# Antibody substitutions against a ferredoxin family protein

The site on this ferredoxin family protein posed a mixed chemical problem: a binder had to accommodate acidic side chains, aromatic rings and the exposed backbone of loops containing glycine and cysteine.

Target sequence: MSEEKLYAGIPRREIPWYPRINYELCIGCGQCYNFCPHGVYEWDEEKDRPVVVNPYECVIGCVACGKICDQDAISFPKKEEINDLIKRLREKYAHEKGGSGPGG

Starting antibody Fv: VH: QVQLVQSGAEVKKPGASVKVSCKASGYPIKYLVISWVRQAPGQGIEWMGWINASIGTTNYAQKVQGRVTMTTDRSTSTAYMDLRSLRSDDTAVYYCARLLLSRYGGRITVTPFNVWGQGTTVTVSS VL: DVVMTQSPLSLPVTLGQPASISCRSSQSLVNYRGHNMLNWFQQRPGQSPRRLIYKGSNRLSGVPDRFSGSGSGTDFTLKISRVEAEDVGFYYCMQSDESPPTFGGGTKVEIK

Predicted starting complex, target first:
């Protein structure tokens, strides 16, 4: 399985947009796990709490699970920082993929 | 961690009703899906239904459909299972247990019962 | 609903000897990630059920290593490598792949 997931020409794995769980605040209620349709979470059946196992299935810009968490245990990176990173990565991968640069 | 504590044993006559309580502690019941099961003497475990306390939806086993009502009371953090028109074959130990549901990929998956109440014996006899 | 079939229903075993319990489902329990959504529970006399094994073969913390789960798809086995007196009771398989969750009929393990 060699096909890499891309976002705007960038390998998705290079864009760190995904939920982060503060386990000091998390009470293990399961609402985030139940809500997310993208398979971002799995349930740690031993510790009885959510785990982010597929961070790169999170839709860039989506914060829905953070909004439903009454304990405020789920955070995301600042969109401004992610947007700046995306700009730099688009330039990088334009060169590597033979973007619009000149020949020679 | 959540704990579930159930009401005490009940002796009922056929045709009566029983209401078993299941009090949740450790965090608010509104986050829980509470499943009810029963176990007749010498028999296996039979699923009766569940209630999603966050939105109030229920799902009842066909065998008890029409005779059972599952509710929650957020102010007391308590789930209830009300079984009506009791018959002798309703004699059982009734358990509440925590359940998780996931709708990933358009199907419902179940995270198993990690937390159980201690059980409530209901005896139905004439 | 998914039908879960256990065998044997009664399993007398000599102390210190192995025990093996079979569970079959009416459909595959493999989920979209390739996990076998099959659980094993122990119920000691007079107690609530306790989960021993999740996802077919994963032992929960605090469960002795003499318990092991194996199998995939529709056929699963719980083994106790050396039965101890405290292992007496009922054992249930339960599928968690599809709502409603369903249990096998149970296996009574007793010392003969």
């Amino acid at each position: 399985m060699s096909e890499e997931k891309l976002y705007a020409g960038i390998p998705r794995r290079e864009i760190p947009w995904y939920p982060r769980i503060n386990y000091e605040l998390c009470i293990g209620c399961g609402q985030c796990y139940n809500f997310c349709p993208h398979g971002v979470y799995e349930w740690d059946e031993e510790k009885d709490r959510p785990v982010v196992v597929n961070p790169y299935e999170c839709v860039i810009g989506c914060v829905a699970c953070g909004k439903i968490c009454d304990q405020d245990a789920i955070s995301f990176p600042k969109k401004e920082e992610i947007n700046d990173l995306i700009k730099r990565l688009r330039e990088k991968y334009a060169h590597e993929k033979g973007g619009s640069g000149p020949g020679g | 961690q959540v704990q579930l504590v159930q009401s005490g044993a009940e002796v009922k006559k056929p045709g009566a009703s029983v209401k078993v309580s299941c009090k949740a502690s450790g965090y608010p019941i509104k986050y829980l899906v509470i499943s009810w099961v029963r176990q007749a003497p010498g028999q296996g475990i039979e699923w009766m239904g569940w209630i999603n306390a966050s939105i109030g939806t229920t799902n009842y086993a066909q065998k008890v459909q029409g005779r059972v009502t599952m509710t929650t009371d957020r102010s007391t953090s308590t789930a209830y299972m009300d079984l009506r028109s009791l018959r002798s074959d309703d004699t059982a130990v009734y358990y509440c247990a925590r359940l998780l549901l996931s709708r990933y990929g358009g199907r419902i998956t179940v995270t198993p019962f990690n937390v159980w109440g201690q059980g409530t014996t209901v005896t139905v006899s004439s | 609903d998914v039908v879960m079939t256990q065998s044997p229903l009664s399993l007398p075993v000599t102390l210190g000897q192995p025990a093996s319990i079979s569970c079959r489902s009416s459909q595959s329990l493999v989920n979209y990630r390739g996990h076998n959504m099959l659980n094993w529970f122990q119920q000691r006399p007079g107690q609530s059920p306790r989960r021993l094994i999740y996802k077919g073969s994963n032992r929960l913390s605090g469960v002795p290593d003499r318990f092991s789960g194996s199998g995939s798809g529709t056929d699963f086995t719980l083994k106790i490598s050396r039965v101890e007196a405290e292992d007496v009771g009922f054992y249930y398989c339960m599928q968690s792949d599809e709502s409603p969750p369903t249990f096998g009929g149970g296996t009574k393990v007793e010392i003969k």

All structures, and every gain, loss or tie reported here, were computational estimates rather than measurements. Numbering runs sequentially along each chain. Binder residues are labelled heavy or light, and the others belong to the target. Each trial was compared with the reference, the leading design at that point.

## 1. Heavy Y27L and heavy S102L

Heavy Tyr27 packed against Ile27 and Cys29 and hydrogen-bonded to the Gly28 backbone, while heavy Ser102 touched Tyr33. With both substitutions, the binder was predicted to bind about as well as before. Heavy Leu27 retained only Ile27, and heavy Leu102 still met Tyr33. New light-chain packing on Glu45 and Glu46 may have offset the losses.

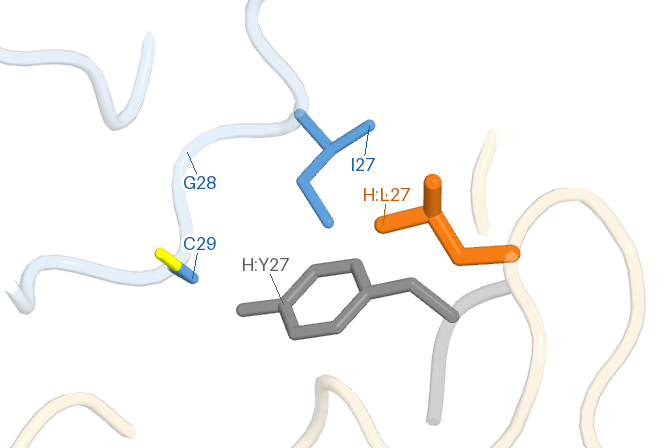
Heavy Y27L near target Ile27, Gly28 and Cys29, with the old side chain gray, the new one orange and target residues blue. In every panel, a dashed line is a polar contact in that particular model; the discussion ignores those that don't recur across predictions.

## 2. Heavy P112N and light R33N

Heavy Pro112 grazed Glu45, while light Arg33 formed a salt bridge with Glu42 and hydrogen-bonded to the Gly39 backbone. The substitutions were predicted to make the complex far more stable, and the variant became the reference. Heavy Asn112 hydrogen-bonded to Glu45, light Asn33 to Glu42 and Asn54, and light His35 to Glu42. Short polar groups apparently suited these carboxylates, although neither substitution was tested alone.

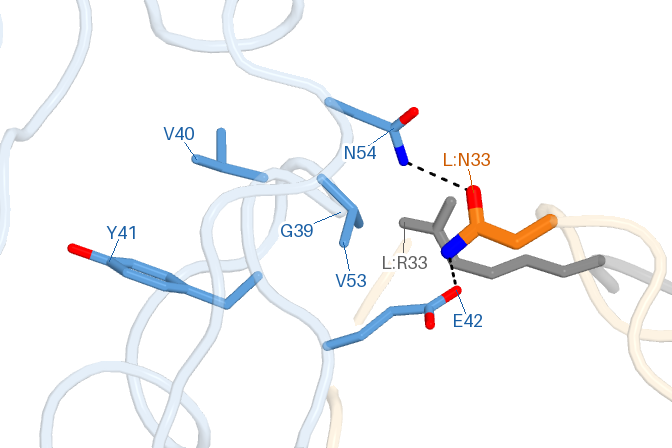
Light R33N near target Gly39, Glu42 and Asn54.

## 3. Light G56A

Light Gly56, in CDR-L2, had no steady target contact. The variant's computed binding was equivalent to that of the reference. The alanine also stayed clear of the target, so its methyl group probably mattered little.

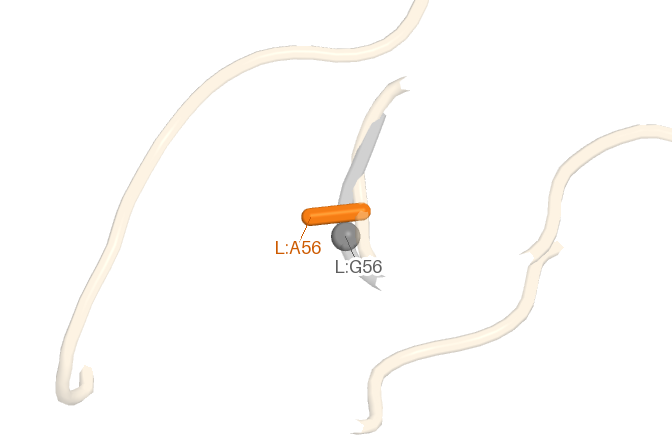
Light G56A, with no target residue close enough to draw.

## 4. Heavy L101D

Heavy Leu101, in CDR-H3, hydrogen-bonded to Asn34 through its backbone. Of the two designs, the reference was by far the better predicted binder. The aspartate kept that bond and added another to Asn34, but heavy Tyr27 and heavy Arg103 each lost a bond to the target backbone. The cost of removing water from a carboxylate may have outweighed the added bond.

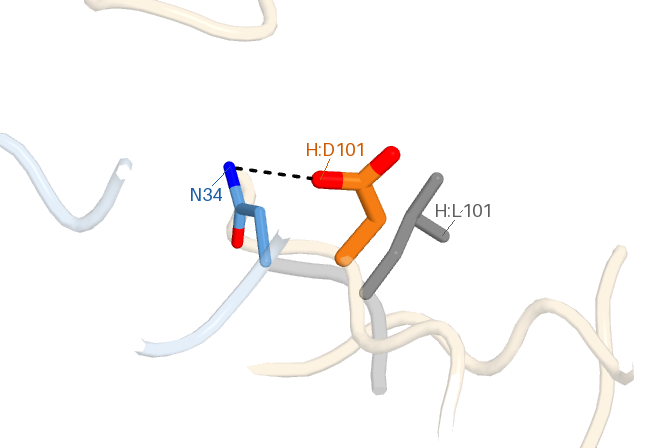
Heavy L101D beside target Asn34.

## 5. Heavy R98K and heavy R103L

Heavy Arg98 bonded to the Gly28 and Cys29 backbone and paired with Asp48. Heavy Arg103 packed against Phe35 and Pro37 and bonded to the Phe35 backbone. Predicted binding ended up about the same. Heavy Lys98 made no steady contact, and heavy Leu103 kept only the packing, suggesting that these arginines' polar contacts contributed little net stability.

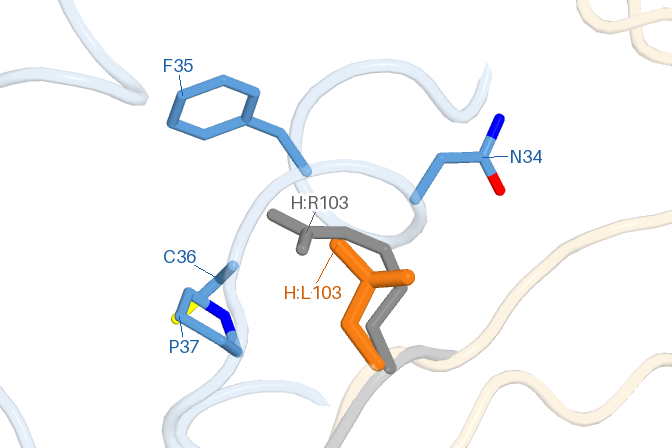
Heavy R103L near target Phe35 and Pro37.

## 6. Heavy Y27P and heavy S102Y

Heavy Tyr27 bonded to the Ile27 and Gly28 backbone and packed against Ile27 and Cys29, while heavy Ser102 touched Tyr33. With these substitutions, the modelled complex was less stable. The proline kept only the packing. Heavy Tyr102 gained backbone bonds to Cys36 and Gly39, but heavy Arg103 and heavy Gly105 lost theirs, so the ring may have displaced CDR-H3.

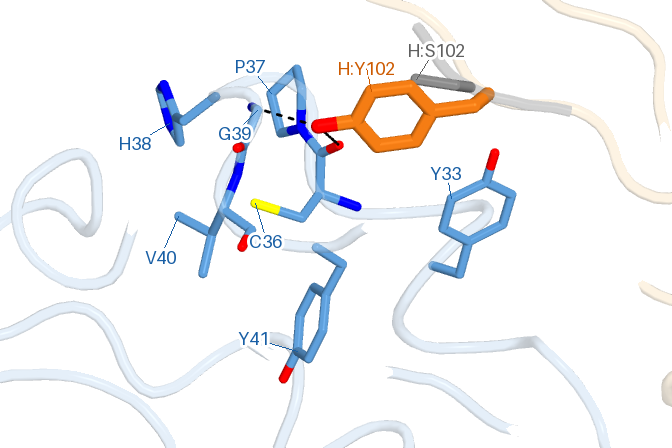
Heavy S102Y near target Tyr33, Cys36 and Gly39.

## 7. Heavy R103Y and heavy N112V

Heavy Arg103 engaged Phe35 and Pro37, and heavy Asn112 hydrogen-bonded to Glu45. The variant's computed binding was worse than that of the reference. Heavy Tyr103 touched only Pro37, and heavy Val112 merely packed against Glu45. Losing a donor to that carboxylate was one plausible cause.

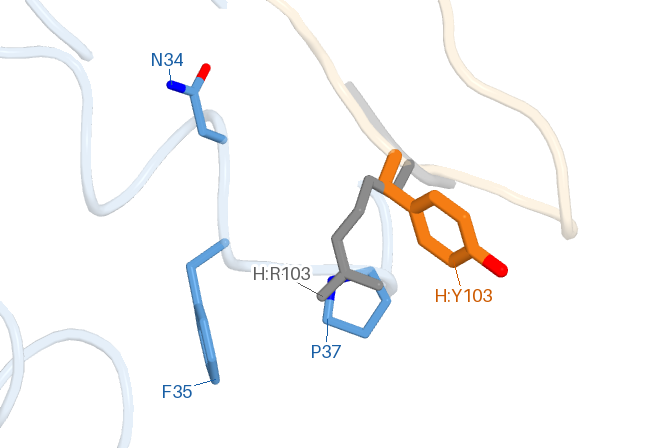
Heavy R103Y near target Asn34, Phe35 and Pro37.

## 8. Heavy N112M

This trial changed only heavy Asn112, a hydrogen-bond partner of Glu45. Between reference and variant, the reference was predicted to bind better. Methionine packed against Trp43 and Glu45 but could not replace the bond. Together with the valine result, this suggested a preference for a polar donor here.

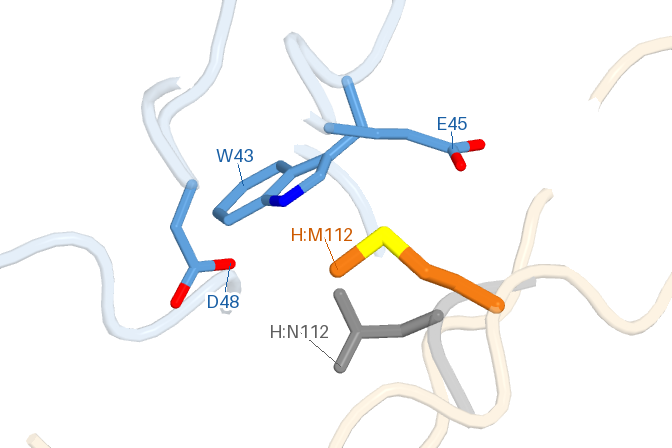
Heavy N112M near target Trp43, Glu45 and Asp48.

## 9. Heavy L100I and heavy Y104N

Heavy Leu100 packed against Tyr33 and Trp43, and heavy Tyr104 against His38 and Gly39. The binder was expected to bind about as well as before. Isoleucine preserved both aromatic contacts, probably because it matches leucine in size and hydrophobicity, while heavy Asn104 traded packing for a bond to the Gly39 backbone.

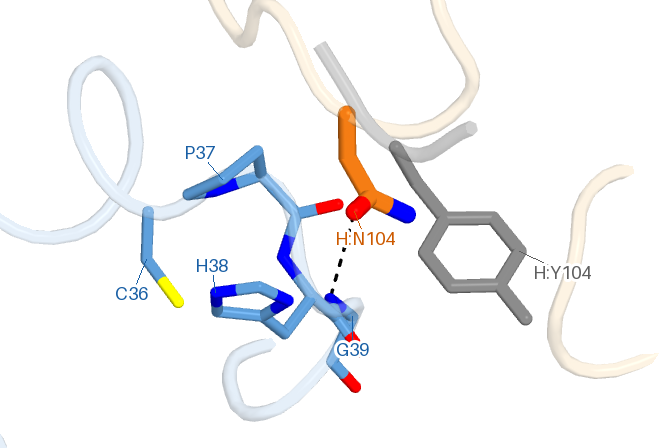
Heavy Y104N near target His38 and Gly39.

## 10. Heavy R103L and light Y54R

Heavy Arg103 engaged Phe35 and Pro37, while the framework residue light Tyr54 packed against Glu45. The substitutions lowered the predicted stability of the complex. Heavy Leu103 retained only Pro37, and light Arg54 touched Glu45 without forming a salt bridge. Because heavy R103L had been tolerated in trial 5, loss of the tyrosine was the likelier, though unisolated, cause.

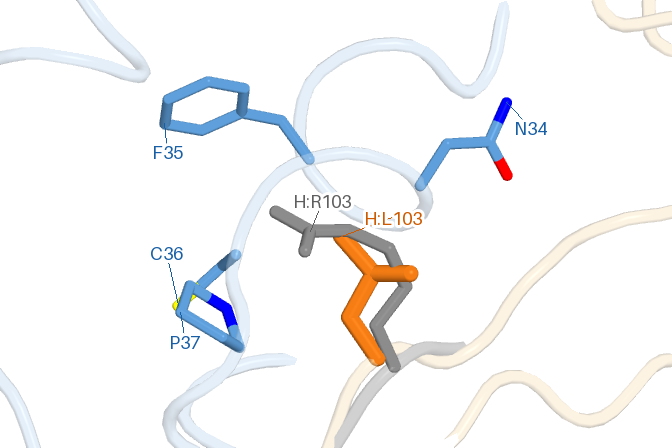
Heavy R103L near target Phe35, Cys36 and Pro37.

## 11. Heavy K30Y and heavy S102A

Heavy Lys30 formed a salt bridge with Asp70, and heavy Ser102 touched Tyr33. Computed binding was better, and the variant became the reference. Heavy Tyr30 only brushed Gln31 and Asp70, while heavy Ala102 still packed against Tyr33. With the salt bridge gone, the contacts did not explain the gain, nor could the two substitutions be separated.

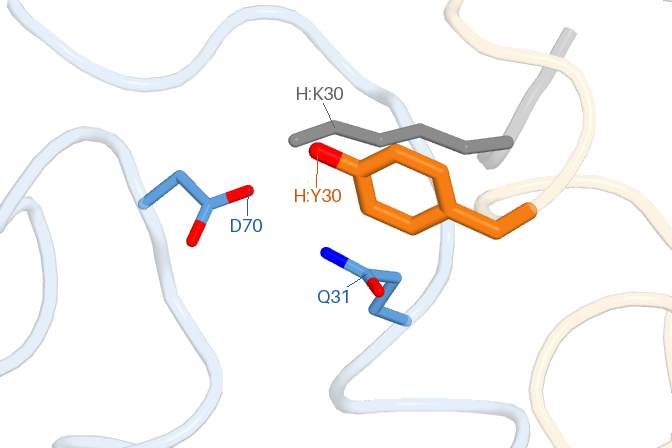
Heavy K30Y near target Gln31 and Asp70.

## 12. Heavy Y31L and heavy L101V

Heavy Tyr31 packed against Cys29, Gln31 and Asp70 and hydrogen-bonded to Asp70. Heavy Leu101 both packed against and bonded to Asn34. The predicted stronger binder was the reference. Heavy Leu31 lost Asp70, and the shorter heavy Val101 kept only its backbone bond. Either loss could have contributed.

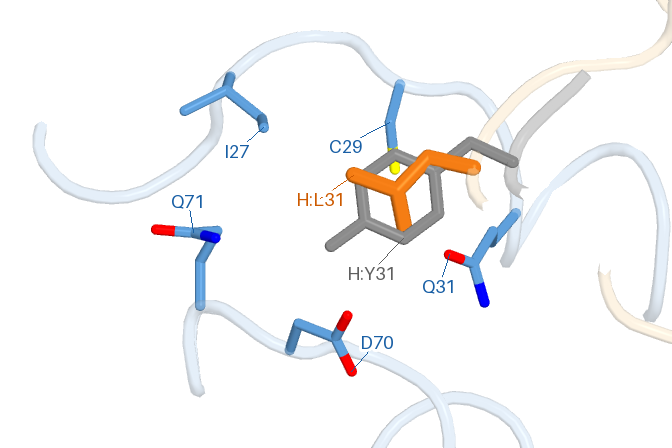
Heavy Y31L near target Cys29, Gln31 and Asp70.

## 13. Heavy L100Y and heavy N114A

Heavy Leu100 contacted Tyr33 and Trp43, and heavy Asn114 hydrogen-bonded to Glu45. After both substitutions, the binder was predicted to bind far worse. Heavy Ala114 made no steady contact. Heavy Tyr100 additionally reached Gly28 and Gly30, but heavy Tyr27 and heavy Arg98 lost their contacts with Cys29, suggesting that the ring crowded its neighbors.

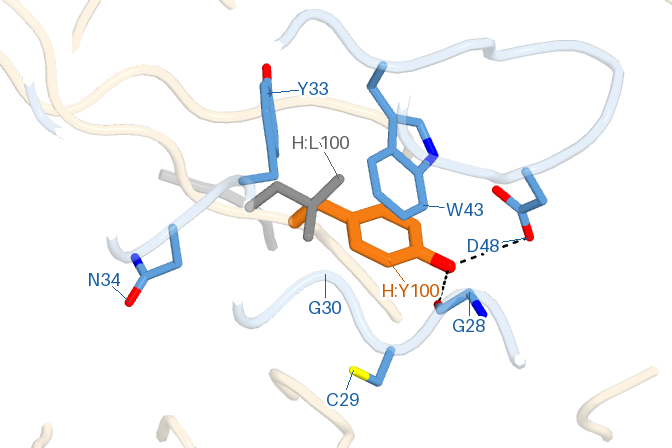
Heavy L100Y near target Gly28, Gly30, Tyr33 and Trp43.

## 14. Heavy L100F and light Y54L

Heavy Leu100 lay against Tyr33 and Trp43, and light Tyr54 against Glu45. The substituted complex was computed to be far less stable. No reliable binding arrangement emerged, so new contacts could not be assigned. An oversized ring at heavy position 100 would fit trial 13, but loss of light Tyr54 would equally fit trial 10.

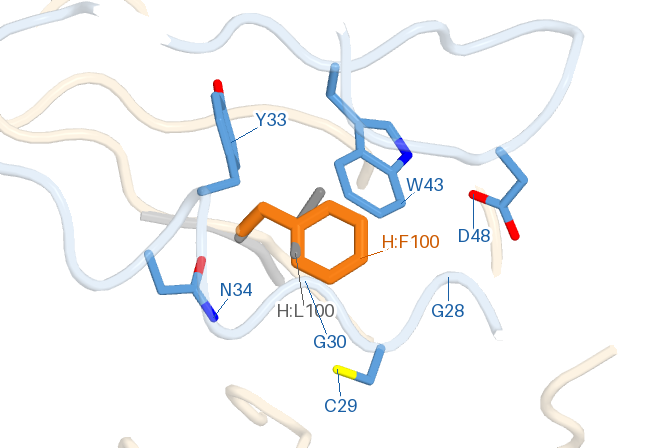
Heavy L100F near target Tyr33 and Trp43.

## 15. Heavy R98Q and heavy L101Y

Heavy Arg98 bonded to the Cys29 backbone, and heavy Leu101 engaged Asn34. The variant's predicted binding was far worse. Heavy Gln98 made no steady contact, and heavy Tyr101 retained the Asn34 contacts. Heavy Asn112 and heavy Asn114 both lost their bonds to Glu45, so a shift in CDR-H3 may have been responsible.

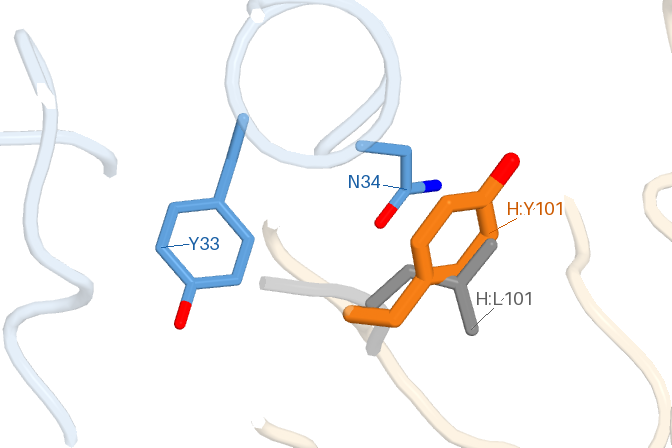
Heavy L101Y near target Tyr33 and Asn34.

## 16. Heavy T57E

Heavy Thr57, in CDR-H2, had no steady target contact. Of the two designs, the variant was the better predicted binder and became the reference. The glutamate made no steady contact either, although heavy Arg103 moved its hydrogen bond to the Asn34 backbone and gained packing on Phe35 and Cys36. The effect was presumably indirect, and its cause remained unclear.

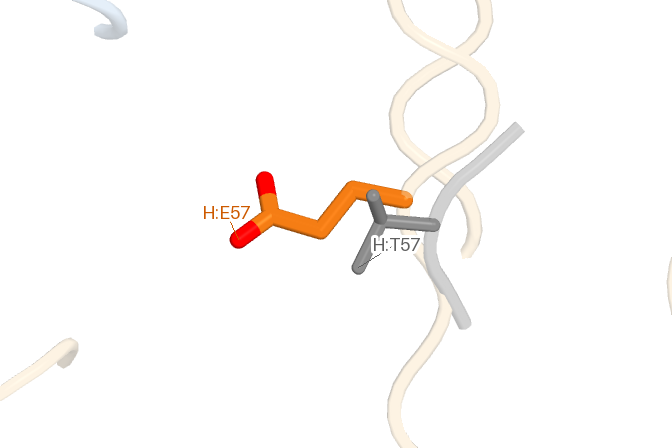
Heavy T57E, with no target residue close enough to draw.

## Final design and target preferences

The best design carried heavy K30Y, T57E, S102A and P112N with light R33N. It had a confidently modelled interface and was predicted to bind far better than the starting antibody.

Final sequence: VH: QVQLVQSGAEVKKPGASVKVSCKASGYPIYYLVISWVRQAPGQGIEWMGWINASIGETNYAQKVQGRVTMTTDRSTSTAYMDLRSLRSDDTAVYYCARLLLARYGGRITVTNFNVWGQGTTVTVSS VL: DVVMTQSPLSLPVTLGQPASISCRSSQSLVNYNGHNMLNWFQQRPGQSPRRLIYKGSNRLSGVPDRFSGSGSGTDFTLKISRVEAEDVGFYYCMQSDESPPTFGGGTKVEIK

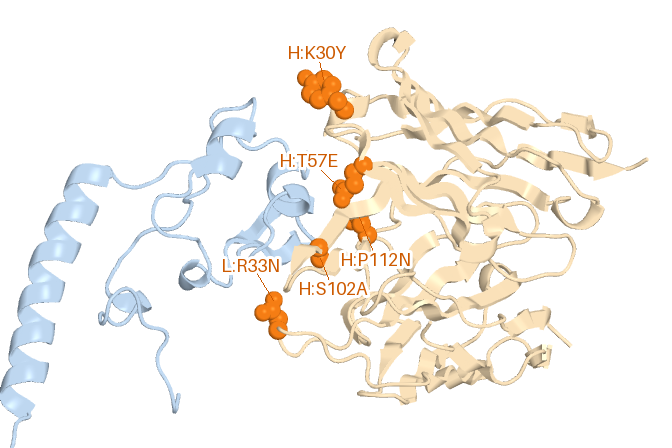
The final complex, with the target pale blue, the binder pale orange and side chains that differ from the start as orange spheres.

The predictions favored hydrogen-bond donors around the glutamates: heavy Asn112 and heavy Asn114 at Glu45, and light Asn33 and light His35 at Glu42. Light Arg51 and light Lys55 added the respective salt bridges, and light Tyr54 packed against Glu45. They also favored leucine or isoleucine at heavy position 100 against Tyr33 and Trp43, leucine at heavy 101 beside Asn34, and possibly a small residue at heavy 102. Heavy Tyr27 and heavy Tyr31 covered Cys29 while bonding to the nearby backbone and Asp70, respectively, although leucine was tolerated at heavy 27.

The predictions disfavored aspartate at heavy 101 and hydrophobic residues at heavy 112. On the less direct evidence of paired substitutions, they also argued against aromatic rings at heavy 100 to 102 and against replacing heavy Tyr31 or light Tyr54.